# Mutations in an antibody Fv designed against a RelE/ParE family toxin

## The starting design

The starting design is an antibody Fv modelled against a type II toxin-antitoxin system RelE/ParE family toxin from Salinarimonas. All structures and effects described here come from computation, not from experiment.

Target, possibly one domain of the protein: MPARLRIAPAAARDLDKVRLWLRQPGSGRQASLALRNIAAAIADLASAPFRWPESVDHPRRRVRIVRGHTIVYRVEPDDPLLPAEETRVIVLRVFQPRQNRVLG

Starting Fv: VH: QVQLVQSGAEVKKPGASVKVSCKASGYTFTSYAMNWVRQAPGQGLEWMGNINPGSGSTNYNEKFKNRVTMTRDTSTSTVYMELSSLRSEDTAVYYCARESVRGFDYWGQGTLVTVSS VL: DIVMTQSPDSLAVSLGERATINCKSSQSLDNSDGALPELTWYQQKPGQPPKLLIYWVSFRDSGVPDRFSGSGSGTDFTLTISSLQAEDVAVYYCQNYNNPPFTFGGGTKVEIK

Structure prediction before any mutation:
Amino acid sequence: MPARLRIAPAAARDLDKVRLWLRQPGSGRQASLALRNIAAAIADLASAPFRWPESVDHPRRRVRIVRGHTIVYRVEPDDPLLPAEETRVIVLRVFQPRQNRVLG
Amino acid sequence: QVQLVQSGAEVKKPGASVKVSCKASGYTFTSYAMNWVRQAPGQGLEWMGNINPGSGSTNYNEKFKNRVTMTRDTSTSTVYMELSSLRSEDTAVYYCARESVRGFDYWGQGTLVTVSS
Amino acid sequence: DIVMTQSPDSLAVSLGERATINCKSSQSLDNSDGALPELTWYQQKPGQPPKLLIYWVSFRDSGVPDRFSGSGSGTDFTLTISSLQAEDVAVYYCQNYNNPPFTFGGGTKVEIK
């Protein structure tokens, strides 16, 4: 049973920028696949909330890297012994490659 | 608040052109593509095309490619859709819609264009 | 172009009962690389523009009640309203959102029986 999944407003804005960038004229099929791979990776967080490591800079934040993008998320409650269905995953940010990564 | 405000209703004769405007506010205009979708009376939704307001690049539905032009003015945060060689079957409500990663998350109020002799 | 076909064209359901809307794409929206299909659902009430309801097949937009759920893969997708409420009377549209053209289904009108 998967966790409940929520995309925070800042992450939604991050994804909007990624989408616009990847869908520029001439970007082609590989750019479209990259966006959908990132979406699939976000959706999959609900199946295994604690699989990916905590951020070095922010221990209660977890990171998953997909297509050079860094997905930053947290899990509530932050208890790896809980089954996924008893948790909620909140996607906080999606950083593009080489973007400055300041977490609040 | 994100808002998309469209120009008013138009009545046109066959063969004429119409230009509908959509003024955006409440967000960074150049960060989201703008789409145009039309709906004939009692009918479904039909995607016409989009424009990247930063670059001005467009994608048009092949059905309209030779008759539609989408432009933007970044200084006024406004997109335009012009449809030429109007026919009676172009009678519809025309919507602008903002393109987000989730879908078309904000829509204008719609502009009724009536084409009749 | 991907053709989106909805069924039924209209559906009458008693209050509190389940409503099920089907959407079929002419080509698979899936991808062998594990990419998530961008399949979107909209709700449209008379005299209003469409409202985003479900994205990425199954993700509810902010403020959408839990009674709305989306599912499916490949060419076959479903919108379910688990317990129909009076305010759910509307026309529902699916949309291919993978790549332009962003084609819509023909719509399904949901009414109270």

Residues are numbered sequentially along each chain. The Fv covers a mostly helical surface. Heavy-chain Y32 and the backbone of heavy-chain V101 hydrogen bond to target D16, while heavy-chain E99 forms a salt bridge with target R19. Light-chain E38 pairs with target R19 and R23, and light-chain L29 and L36 make backbone hydrogen bonds to target R36. Light-chain W56 and F59 lie over a hydrophobic patch formed by target L5, I7, A39, I42 and A43. This design is the current lead when the mutations begin.

## Heavy-chain S100->K

Heavy-chain S100->K causes a large predicted loss. The CDR-H3 serine only grazes target D16 and R19, and the lysine variant has no reliable pose. Lysine could in principle pair with the aspartate, but its length and its charge near the arginine may outweigh that.

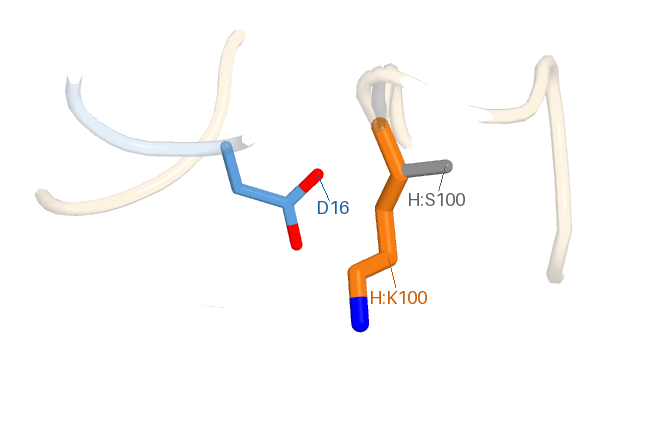
Heavy-chain S100->K beside target D16, with the old side chain gray, the new one orange and target residues blue. Only one of the repeated predictions is pictured each time, with dashes for its possible hydrogen bonds; the discussion ignores those that don't recur across predictions.

## Heavy-chain S31->P

With heavy-chain S31->P, the modelled interface deteriorates sharply. This CDR-H1 serine has marginal contact with target D16 and L20, and the mutant cannot be placed with confidence. Proline restricts the backbone and may displace neighbouring heavy-chain Y32.

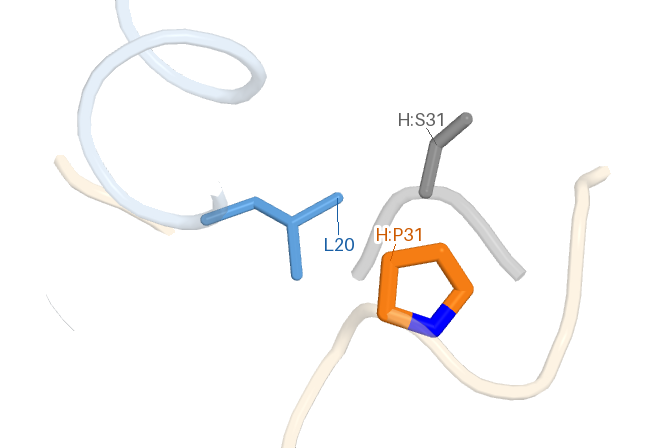
Heavy-chain S31->P with target L20.

## Light-chain D33->Q

Light-chain D33->Q is predicted to improve binding, and the variant becomes the current lead. In CDR-L1, the aspartate hardly reaches target L33 and N37, whereas the glutamine variant makes a backbone hydrogen bond to N37. A longer, neutral polar residue appears to fit better against this helix.

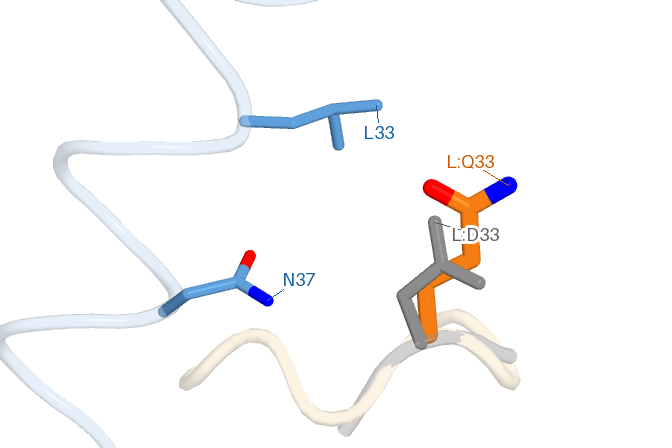
Light-chain D33->Q with target L33 and N37.

## Light-chain Y55->P

The light-chain Y55->P variant is a much poorer predicted binder. The framework tyrosine only brushes target I7, yet no dependable pose emerges without it. It directly precedes light-chain W56, so its likely role is to support CDR-L2 over the hydrophobic patch.

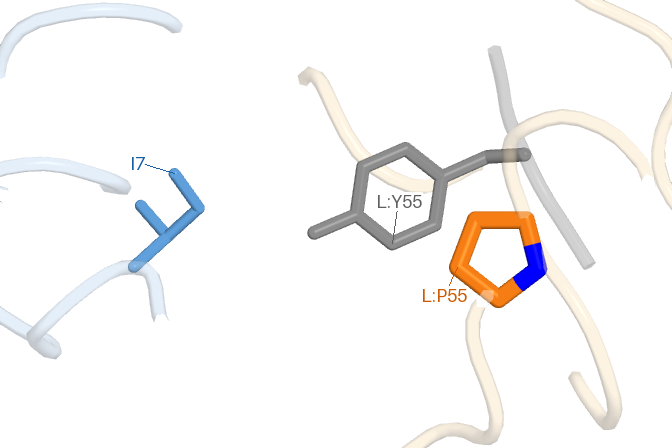
Light-chain Y55->P with target I7.

## Light-chain E38->D

Light-chain E38->D is predicted to impair binding severely. The CDR-L1 glutamate forms salt bridges with target R19 and R23 and rests against R36, while the aspartate variant has no well-defined pose. The charge is unchanged, which suggests that the extra methylene is needed to reach the arginines.

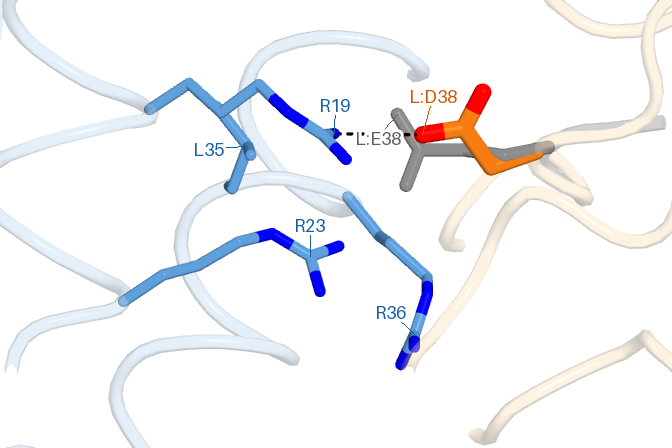
Light-chain E38->D among target R19, R23, L35 and R36.

## Light-chain A35->I

Light-chain A35->I gives a predicted loss. The CDR-L1 alanine touches target R36, and isoleucine extends that contact to L33 and N37. However, adjacent light-chain L36 loses its backbone hydrogen bond with target R36. The branched side chain probably shifts the loop, and the added packing does not compensate.

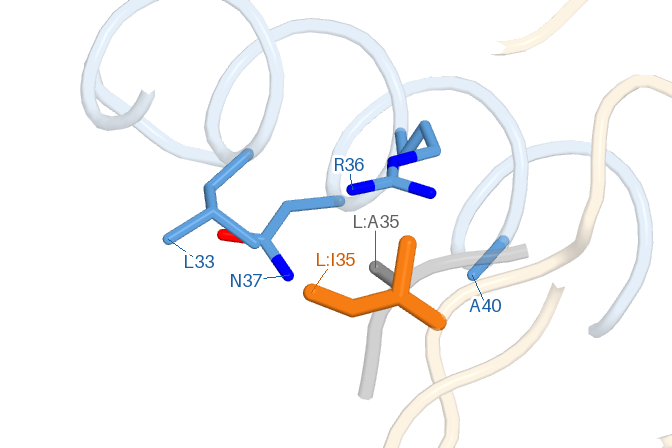
Light-chain A35->I with target L33, R36, N37 and A40.

## Light-chain L29->I

The light-chain L29->I variant is predicted to bind worse. Leucine's backbone hydrogen bond to target R36 disappears, isoleucine makes no consistent contact, and light-chain E38 no longer packs against that arginine. Moving the branch point closer to the backbone may change the shape of CDR-L1.

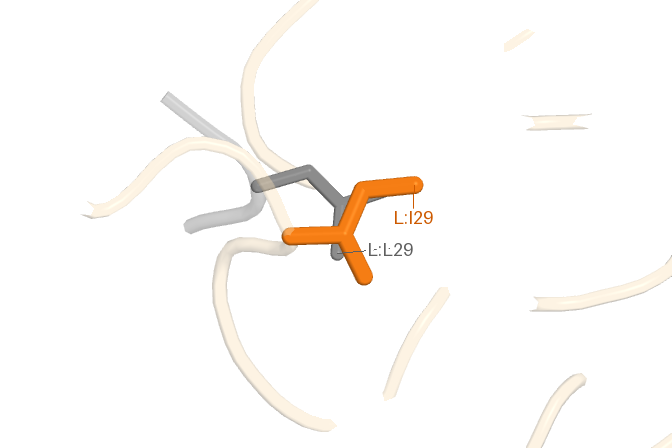
Light-chain L29->I, with no target residue close enough to be drawn.

## Heavy-chain S57->T

Heavy-chain S57->T leaves predicted binding essentially unchanged, and the current lead is retained. Serine and threonine both lie against P25 in a target loop. This CDR-H2 position seems to accommodate the extra methyl group without benefiting from it.

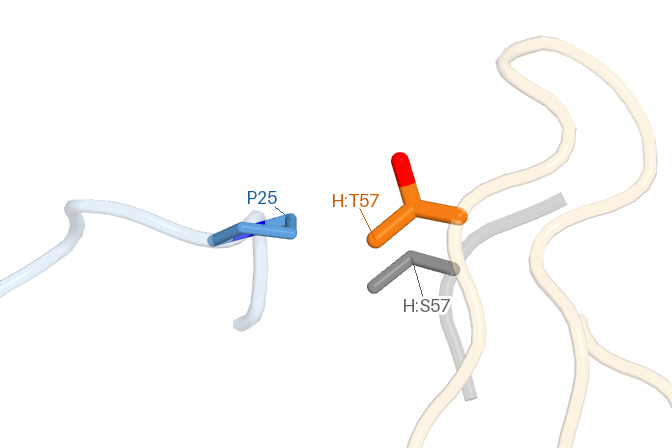
Heavy-chain S57->T with target P25.

## Light-chain F59->E

A large predicted loss follows light-chain F59->E. The CDR-L2 phenylalanine covers target L5 and A43, and the glutamate variant cannot be positioned reliably. A carboxylate on this nonpolar surface would give up water without finding a charged partner, which plausibly explains the result.

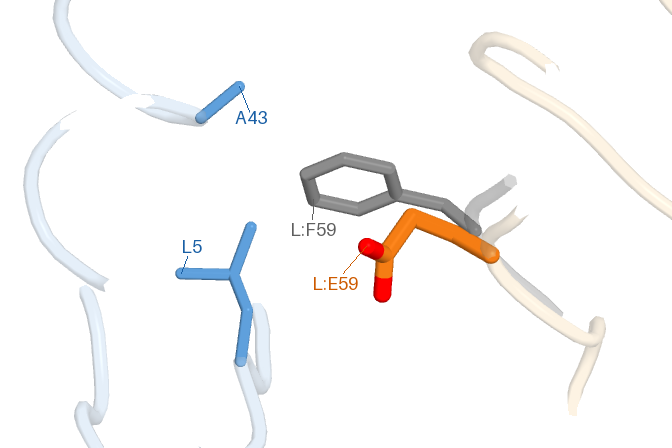
Light-chain F59->E with target L5 and A43.

## Light-chain A35->N + Y55->D

Light-chain A35->N + Y55->D is predicted to bind far worse. Alanine had contacted target R36 and tyrosine had skimmed I7, but the pose is now uncertain. Either enlarging the alanine or placing a charge beside the hydrophobic patch could be responsible, and this variant does not separate them.

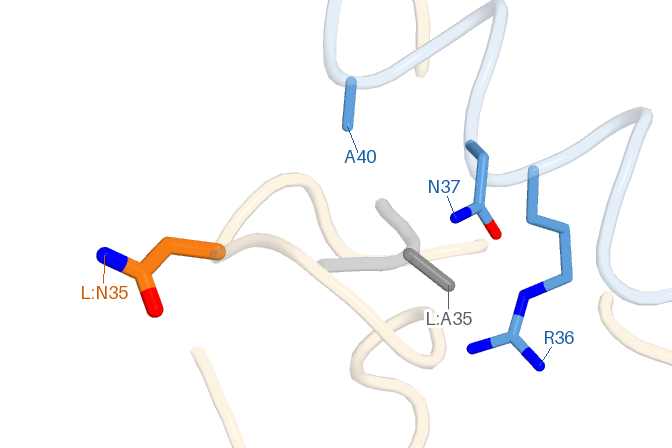
Light-chain A35->N with target R36, N37 and A40, the variant laid onto the earlier design's pose.

## Light-chain F59->I + F102->W

The modelled interface deteriorates with light-chain F59->I + F102->W. Isoleucine keeps target L5 but leaves A43. In CDR-L3, tryptophan packs against target R23, which phenylalanine scarcely reached.

CDR-L1 also rearranges: light-chain N31 and Q33 meet target R36, light-chain A35 moves from R36 to A40, and light-chain L29 and L36 lose their backbone hydrogen bonds. The loss cannot be assigned to either mutation alone.

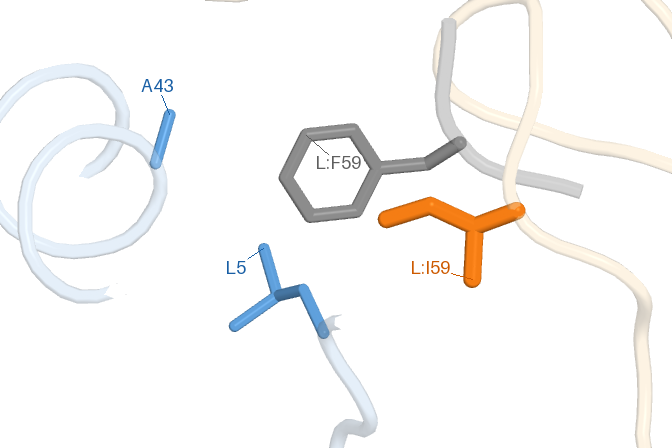
Light-chain F59->I with target L5 and A43.

## Light-chain N31->W + F102->N

Light-chain N31->W + F102->N yields a poorer predicted binder. Tryptophan in CDR-L1 turns a slight contact with target R36 into packing, while the new CDR-L3 asparagine gives up phenylalanine's faint contact with R19 and R23. Target R36 also loses its hydrogen bond to light-chain L29 and its packing with E38. The large ring may displace these partners, although the other mutation could contribute.

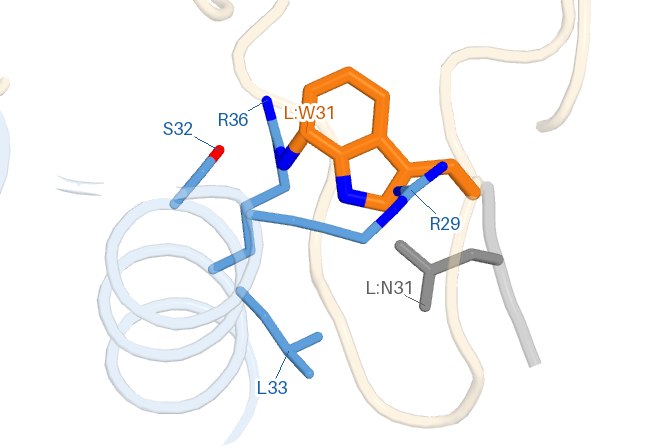
Light-chain N31->W with target R29, S32, L33 and R36.

## Heavy-chain Y32->R

Heavy-chain Y32->R is predicted to impair binding greatly. Arginine keeps tyrosine's packing against target D16 and replaces its hydrogen bond with a salt bridge, while light-chain L36 loses its backbone bond to target R36. These contacts do not readily explain so large a loss. One possibility is that a positive charge is poorly tolerated on a helix that also carries target R13 and R19.

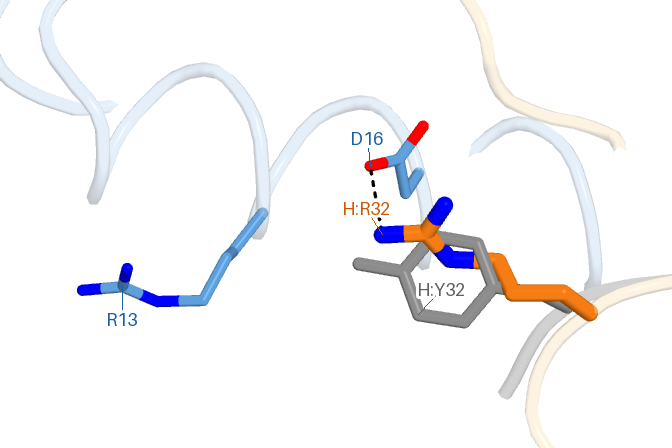
Heavy-chain Y32->R with target R13 and D16.

## Heavy-chain N52->L + light-chain L36->P

Heavy-chain N52->L + light-chain L36->P produces a predicted gain, and both mutations enter the current lead. In CDR-H2, asparagine was barely in contact with target L20, whereas leucine packs against R23. In CDR-L1, proline keeps target A39, exchanges A40 for A43 and lacks leucine's backbone hydrogen bond with R36.

The salt bridge to target R23 passes from light-chain E38 to heavy-chain E99. Light-chain N31 gains packing with target R36, and light-chain Q33 with target L33. Heavy-chain S57 leaves target P25, and light-chain L29 loses its hydrogen bond. The new packing appears to offset the lost backbone bonds, but neither mutation can be credited alone.

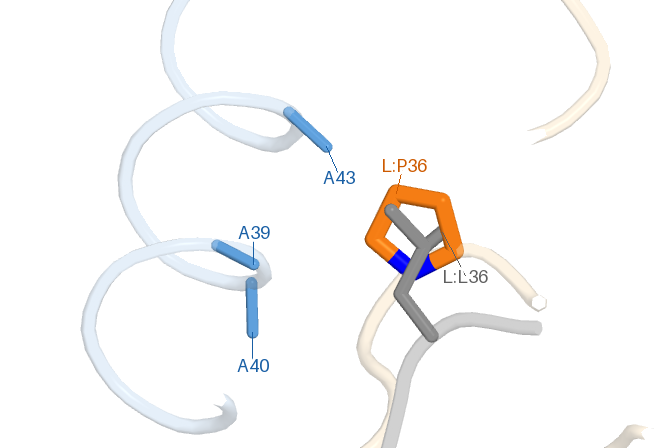
Light-chain L36->P with target A39, A40 and A43, the old binder laid onto the new pose.

## Heavy-chain N50->K + light-chain F59->Y

Heavy-chain N50->K + light-chain F59->Y is predicted to bind worse. The CDR-H2 asparagine lay at the edge of target R23. Lysine brings a like charge close to that arginine, which loses its contacts with heavy-chain L52 and E99. Light-chain F59 covers target L5, I7, I42 and A43 in the current lead, and tyrosine retains only L5 and I7. Repulsion is a plausible cause, though the tyrosine's effect is not isolated.

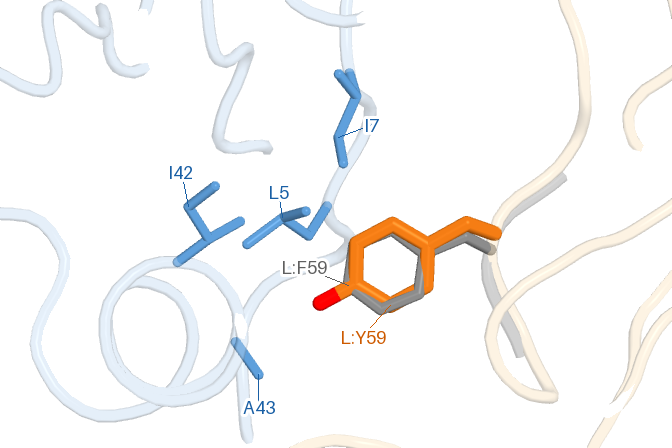
Light-chain F59->Y with target L5, I7, I42 and A43.

## Light-chain R60->V + N98->D

Predicted binding is about the same with light-chain R60->V + N98->D, so neither mutation is carried forward. Valine removes a positive charge in CDR-L2 near target R4 and R6, and packs against R6. In CDR-L3, aspartate converts a marginal contact with target R36 into a salt bridge, and light-chain D66 gains another with target R88. The contacts look favorable and do not explain the absence of a gain.

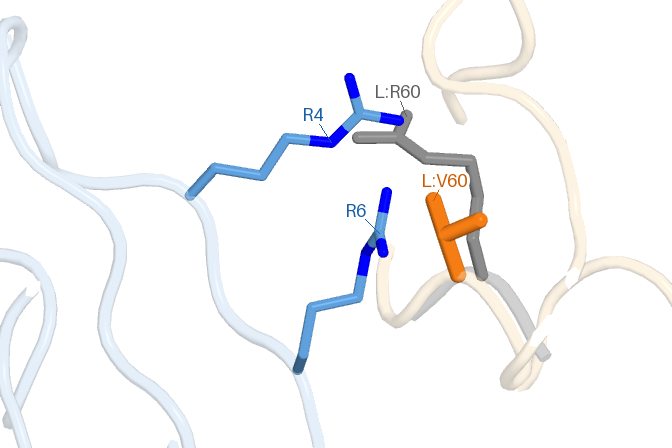
Light-chain R60->V with target R4 and R6.

## Light-chain F59->L

With light-chain F59->L, the modelled interface improves, and the variant becomes the current lead. Leucine keeps target L5 and I7 but gives up phenylalanine's contacts with I42 and A43, and light-chain Y55 no longer packs against I7. The reduced coverage does not account for the gain. A flexible nonpolar side chain may simply fit the target strand more easily than a rigid ring.

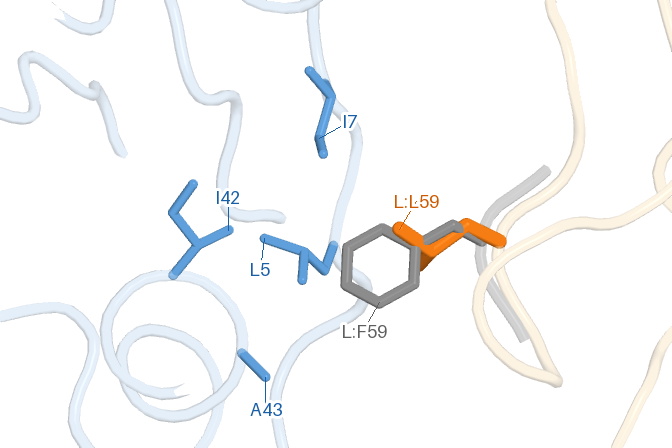
Light-chain F59->L with target L5, I7, I42 and A43.

## The final design

The best design carries heavy-chain N52->L and light-chain D33->Q + L36->P + F59->L. It is predicted to bind far better than the start, and its interface is modelled with confidence.

Final Fv: VH: QVQLVQSGAEVKKPGASVKVSCKASGYTFTSYAMNWVRQAPGQGLEWMGNILPGSGSTNYNEKFKNRVTMTRDTSTSTVYMELSSLRSEDTAVYYCARESVRGFDYWGQGTLVTVSS VL: DIVMTQSPDSLAVSLGERATINCKSSQSLDNSQGAPPELTWYQQKPGQPPKLLIYWVSLRDSGVPDRFSGSGSGTDFTLTISSLQAEDVAVYYCQNYNNPPFTFGGGTKVEIK

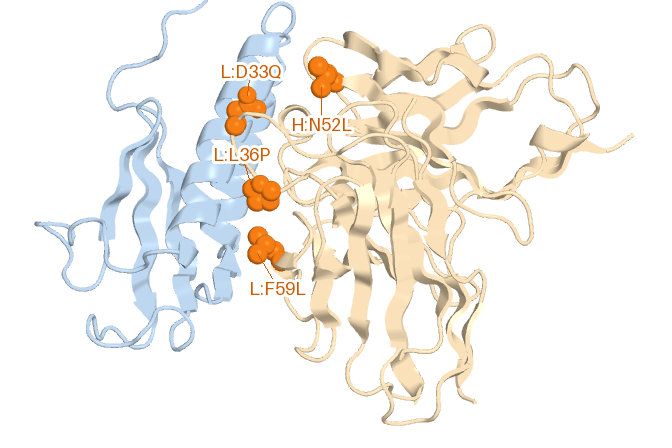
The final complex, with the target pale blue, the binder pale orange and the side chains that differ from the start as orange spheres.

## What the predictions favor against this target

On the helix bearing target D16, R19 and R23, the predictions favor neutral hydrogen bonding to the aspartate and an acidic partner for the arginines. Heavy-chain Y32 and the V101 backbone supply the former, and heavy-chain E99 the latter. Heavy-chain V101 also packs against target L15 and R19, while heavy-chain D105 leaves an untested like charge near D16. Light-chain position 38 favors glutamate over aspartate, although its early salt bridges are not among the final contacts.

Along target L33 to A43, the predictions favor close packing by modest side chains: light-chain N31, Q33, A35 and P36. The backbone hydrogen bonds seen here earlier are absent from the final design, so they seem replaceable. The hydrophobic patch calls for nonpolar residues, with light-chain W56 on target I7 and A39, and leucine preferred at light-chain position 59, against target L5 and I7.

The predictions argue against new positive charges near the D16 to R23 helix, glutamate on the hydrophobic patch, and isoleucine at light-chain positions 29 and 35. They also disfavor proline at heavy-chain position 31 and light-chain position 55, even though the original residues make little contact. Added packing or salt bridges do not by themselves ensure a predicted gain.